# Mutating a minibinder against a Pasteurellaceae protein

The target is an integron-associated effector binding protein domain-containing protein from Pasteurellaceae.

Target sequence: MALTLYPIVQQRLNNKIAHEIIPALWQNTLKQLPQDQDCYGIYFNYAGDHQADYDFAIASSAVLKTDFPTIDIEDLNVYEVFRCKTDEIYQTWQLIWKKEQQGLLKRAYSVDFEKYYPDGLVEIYIAVVPHC

Starting binder: SLEGLSAEERRKAMVYAMALNAVFFAGDADVFERYIDEIREEERIRRLFIRLLERIIRENEGSGDEELDRLIARLREILRRLQQ

All structures and outcomes here come from a structure prediction model and its scoring of the interface, with nothing measured in a lab.

## M18I

M18, on the binder's first helix, rests against target W26 and Y116. What happens with isoleucine there?

Prediction: The modelled interface improves greatly, and this design becomes the running best. I18 keeps both contacts and adds target P23, while binder F25 leaves target Y90 and W93. A stiffer, branched side chain probably fits this hydrophobic patch more snugly.

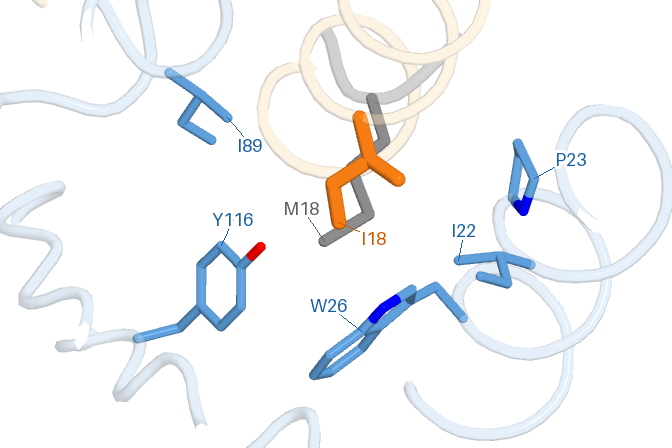
M18I, with the old side chain gray, the new one orange, and target I22, P23, W26, I89 and Y116 blue. These views use one predicted model apiece and draw its polar contacts as dashes; the text follows the consensus of the predictions, so the two can differ.

## I18M/N21D

Binder I18 touches target P23, W26 and Y116, and N21 lies against target I89, Y90 and W93. How does restoring methionine fare alongside aspartate at 21?

Prediction: The pair is inferior to the running best by the score. M18 loses target P23, while D21 hydrogen-bonds to the backbone of target I89. Undoing M18I could explain the loss, so the aspartate's own effect is unknown.

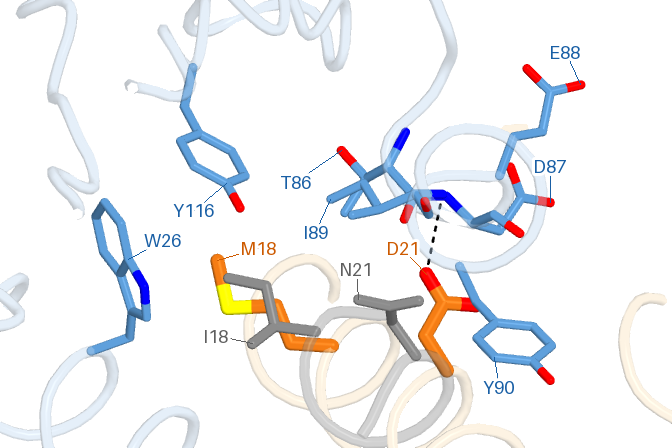
I18M/N21D among target W26, D87, I89, Y90 and Y116.

## D28Y/Y35L

Binder loop residue D28 grazes target H19, and Y35, on the second helix, leans on target P23. What do tyrosine at 28 and leucine at 35 do?

Prediction: The modelled interface deteriorates sharply. The binder cannot be placed with confidence, so there are no reliable contacts to show which mutation is responsible.

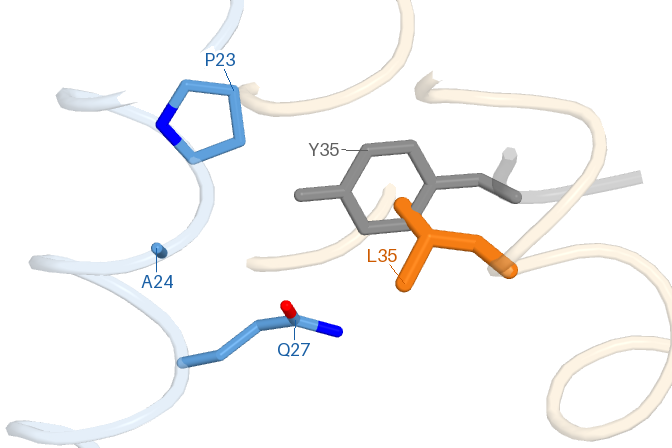
Y35L beside target P23, A24 and Q27.

## S1R/V31Y

The binder's S1 brushes target D87, and second-helix V31 meets target H19. What if both grow larger?

Prediction: The combination is computed to be unfavorable. R1 only skims target K85, while Y31 hydrogen-bonds to target H19 and contacts E20. These contacts do not explain the loss.

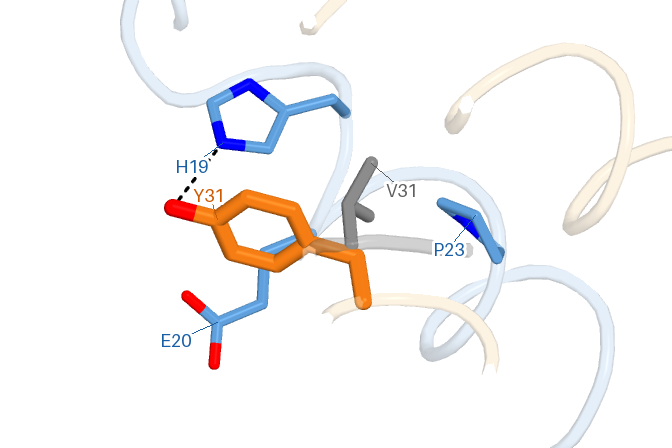
V31Y near target H19, E20 and P23.

## R11D/F25I

On the binder's first helix, R11 hydrogen-bonds to the target backbone at L30, L33 and P34, and F25 touches target A18, H19 and W97. How do aspartate and isoleucine compare?

Prediction: Predicted binding is reduced. D11 only rests on target L30, and I25 meets target N15 and W97. Aspartate cannot donate arginine's hydrogen bonds, a plausible cost, though either mutation may contribute.

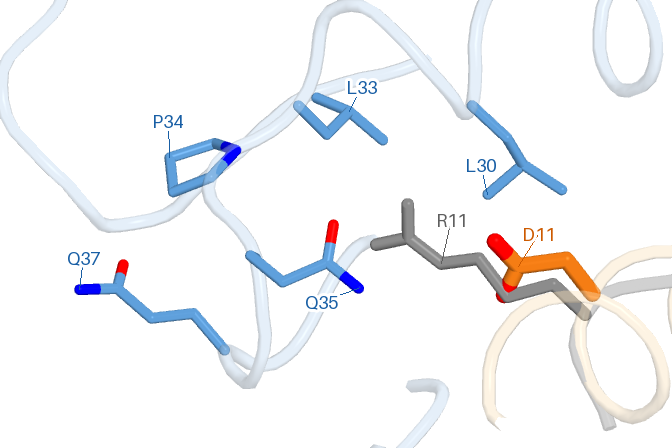
R11D with target L30, L33, P34 and Q35.

## A7K

A7, early in the binder's first helix, sits against target Q35. What does lysine bring?

Prediction: Predicted binding is essentially unchanged, and alanine stays. K7 makes only glancing contact with target Q35 and D36, forming no salt bridge with the aspartate.

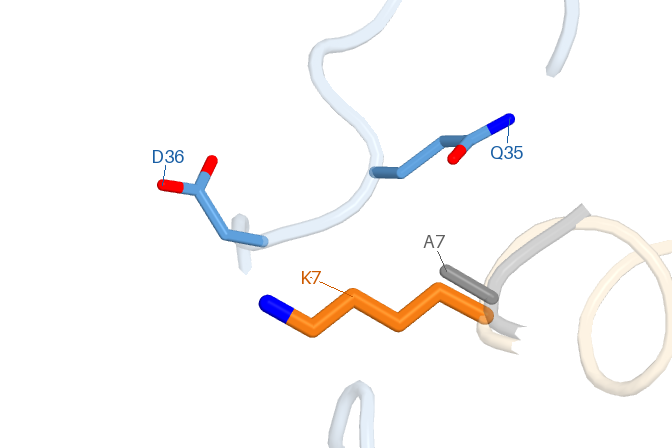
A7K next to target Q35 and D36.

## R11I

Besides its three backbone partners, binder R11 contacts target Q35. What follows when isoleucine replaces it?

Prediction: The predicted loss is large. I11 touches target L30 and Q35 without the hydrogen bonds, and binder R10 loses its bond to target P118. The target backbone here seems to need a polar partner.

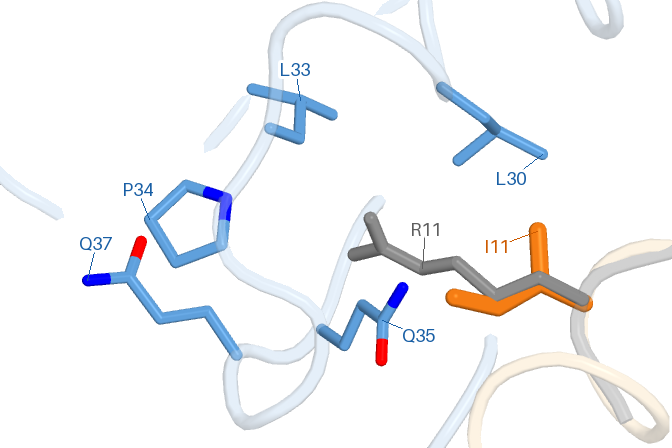
R11I facing target L30, L33, P34 and Q35.

## F24Y

F24, late in the binder's first helix, lies on target Y90. How does an added hydroxyl affect the design?

Prediction: The modelled interface deteriorates. Y24 keeps target Y90 and also reaches Q94 and W97. The hydroxyl may shed water without finding a hydrogen-bond partner, but the contacts alone give no clear cause.

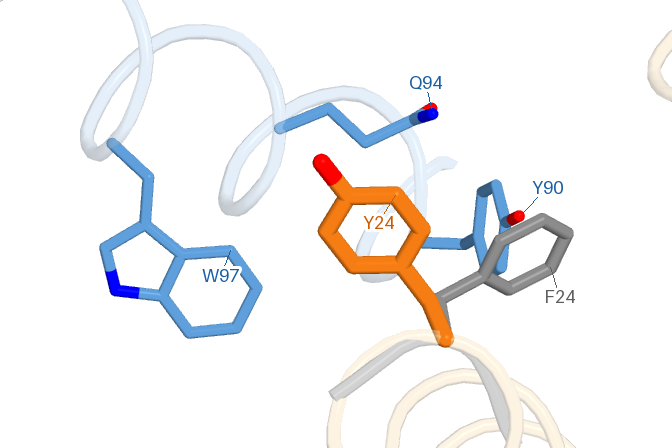
F24Y with target Y90, Q94 and W97.

## R11Y/F25T

Binder R11 bonds to the backbone of target L30, L33 and P34, while F25 meets target A18, H19 and W97. What about tyrosine and threonine?

Prediction: This design is far inferior by the score. Y11 retains only target L30, and T25 only target W97. Thinning the contacts toward both ends of the helix probably matters, in unknown proportions.

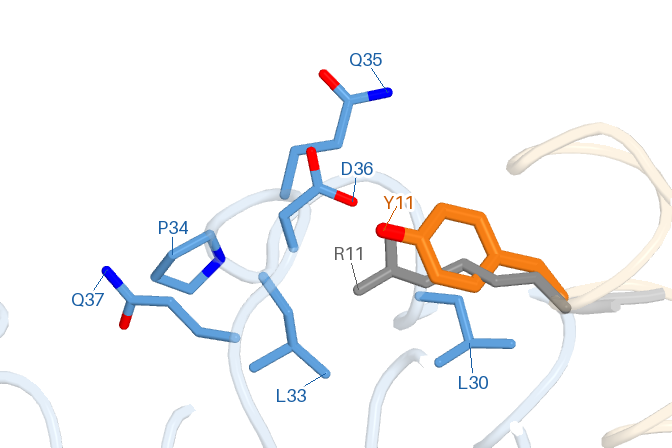
R11Y near target L30, P34, Q35 and D36.

## R10K

First-helix R10 of the binder hydrogen-bonds to the backbone of target P118 and touches D119. How does lysine compare?

Prediction: The change is computed to be about neutral and is not kept. K10 loses the bond but retains its charge and the contact with target D119, suggesting that the bond is dispensable.

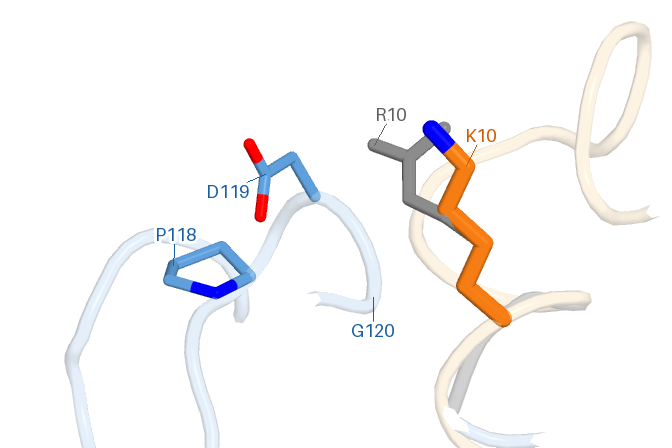
R10K beside target P118, D119 and G120.

## Y35S

The ring of binder Y35 rests on target P23. What happens with serine?

Prediction: Predicted binding is greatly reduced. S35 makes no lasting contact with the target, and binder R34 parts from target E20. Aromatic rings stack well on proline, and serine is presumably too small to substitute.

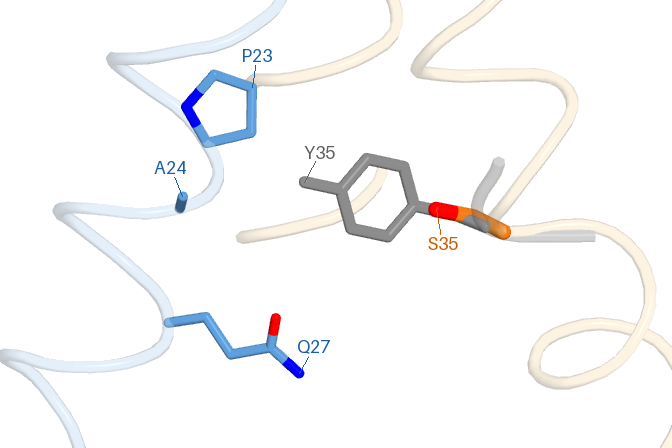
Y35S opposite target P23, A24 and Q27.

## F24S

Binder F24 pairs its ring with target Y90. How does a small polar residue fare?

Prediction: The mutation is computed to be unfavorable. S24 leaves target Y90 and scarcely reaches Q94. Together with F24Y, this suggests a preference for a wholly nonpolar ring.

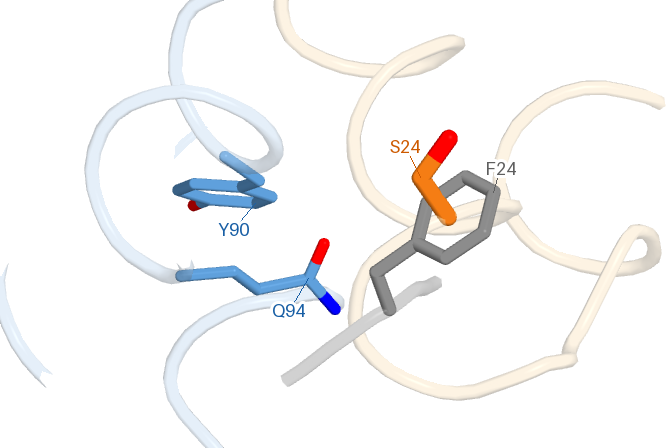
F24S with target Y90 and Q94.

## R11Y/A17V

Binder R11 holds the target backbone at L30, L33 and P34, and A17, midway along the same helix, touches target T86. What do tyrosine and valine do together?

Prediction: The result is a predicted loss. Y11 hydrogen-bonds to the backbone of target P34 and D36, and V17 adds target D87. The new bonds may not replace arginine's, or valine may crowd its site.

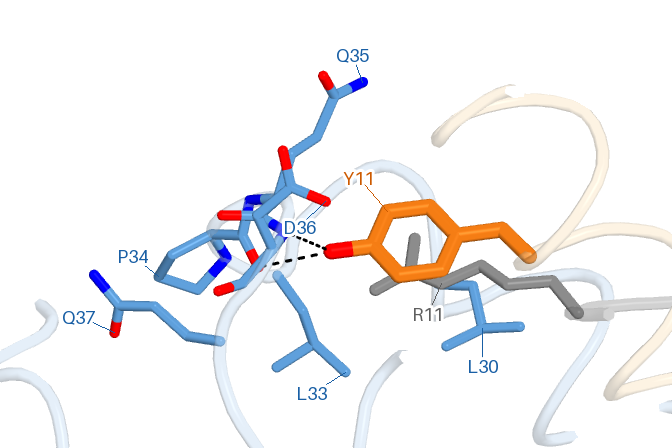
R11Y among target L30, P34, Q35 and D36.

## A26T

A26, at the end of the binder's first helix, contacts target H19. What does threonine change?

Prediction: The design is about level by the score, so alanine remains. T26 touches the same histidine, and its extra atoms apparently find no new partner.

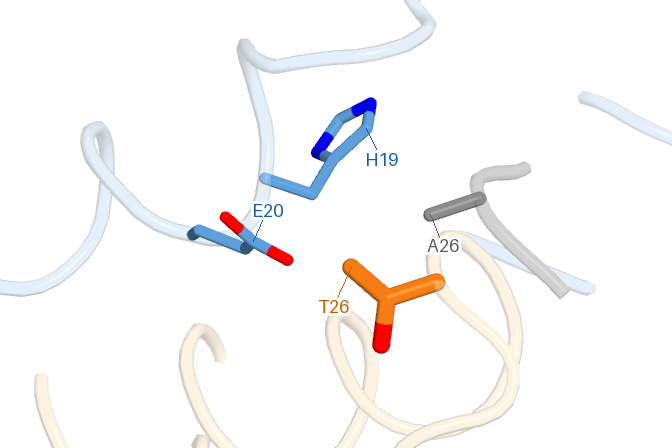
A26T next to target H19 and E20.

## L2F/R11Q

L2, in the binder's opening loop, touches target T86 and G120, while R11 bonds to the backbone of target L30, L33 and P34. How do phenylalanine and glutamine fare?

Prediction: Predicted binding is improved, and both mutations join M18I in the running best. F2 keeps leucine's contacts and adds target D119, including a hydrogen bond between their backbones. Q11 touches only target L30. A better-seated loop may outweigh the lost arginine bonds, with glutamine still offering a polar group, but neither mutation is tested alone.

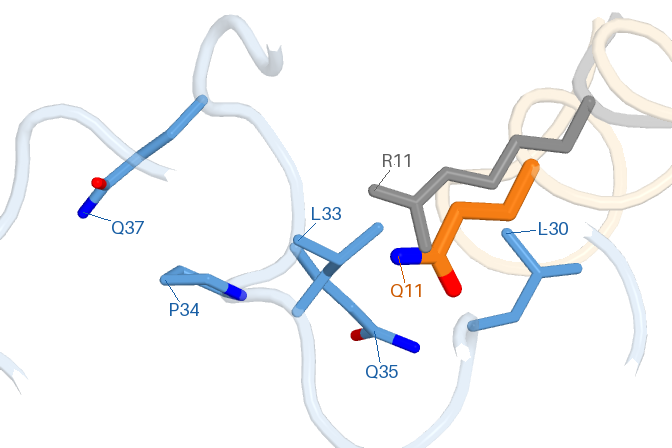
R11Q facing target L30, L33, P34 and Q35.

## F25A

Binder F25 now contacts target H19, I89, Y90, W93 and W97. What if it becomes alanine?

Prediction: Predicted binding is about unchanged, and phenylalanine is retained. A25 touches only target Y90, while binder Q11 gains hydrogen bonds to target L30 and Q35. Those may compensate, or the ring may contribute less than its contacts suggest.

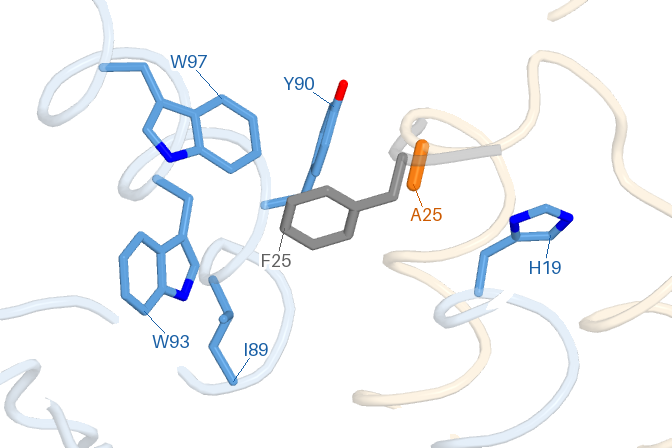
F25A among target H19, I89, Y90, W93 and W97.

## A7P/A26S

Binder A7 meets target Q35, and A26 now just grazes target H19. What do proline and serine do?

Prediction: The modelled interface holds steady, and neither mutation is kept. P7 adds target D36, while S26 remains at the fringe of target H19. Both positions appear peripheral.

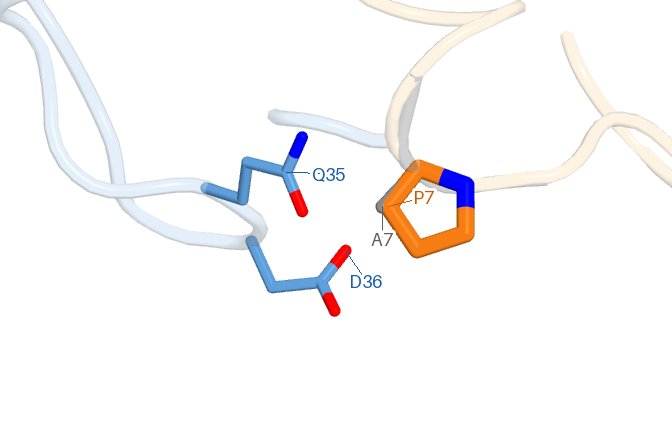
A7P beside target Q35 and D36.

## A17L/I56Q

Binder A17 touches target T86, and third-helix I56 brushes target D87. How do leucine and glutamine compare?

Prediction: The design is inferior by the score. L17 adds target D87, and Q56 hydrogen-bonds to target Q91 and the D87 backbone, but binder F2 loses target T86. Bulk at 17 might displace F2, though Q56 could also be responsible.

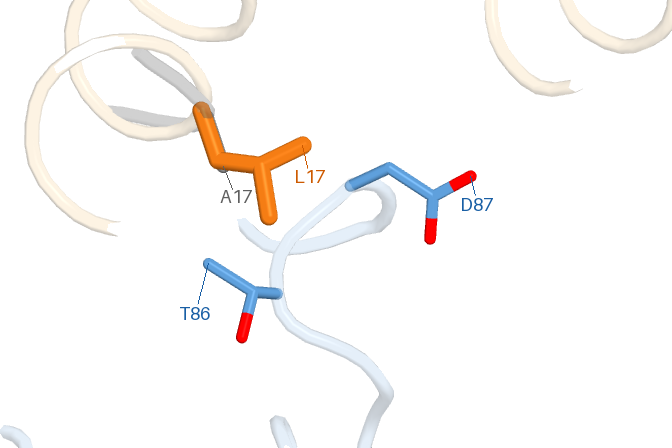
A17L with target T86 and D87.

## A7P

Binder A7 lies against target Q35. What does proline do alone?

Prediction: There is no clear predicted gain or loss, and the running best stands. P7 again touches target Q35 and D36. Proline is probably tolerated because it sits in the helix's first turn.

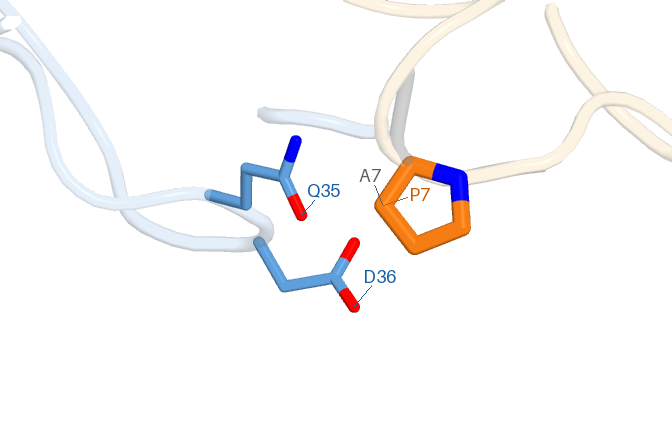
A7P near target Q35 and D36.

## The resulting binder

The best design overall is L2F/R11Q/M18I, far superior to the start by the score, with a confidently modelled interface.

Final binder: SFEGLSAEERQKAMVYAIALNAVFFAGDADVFERYIDEIREEERIRRLFIRLLERIIRENEGSGDEELDRLIARLREILRRLQQ

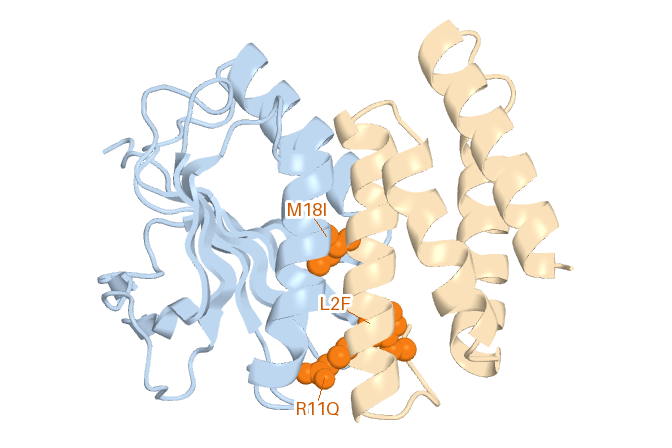
The final complex, with the target pale blue, the binder pale orange, and the side chains of L2F/R11Q/M18I as orange spheres.

## What does this target want from a binder?

The predictions favor a hydrophobic center, with isoleucine at binder position 18 against target P23, W26 and Y116, tyrosine at 35 on target P23, and phenylalanine at 24 on target Y90. Binder M14 and V15 also cover target W26, N21 bonds to the target backbone, and R55 pairs with target D87 and E88, though none is tested alone.

At the edge, they favor a polar hydrogen-bond donor at binder position 11: arginine, or glutamine when accompanied by phenylalanine at 2. Binder positions 7, 10 and 26 tolerate the replacements tried, and 25 tolerates alanine.

The predictions disfavor isoleucine at 11, serine at 35, and serine or tyrosine at 24. Larger residues at 17 and 31 are suspect, but only on the evidence of paired mutations. Extra contacts alone are a poor guide to predicted binding.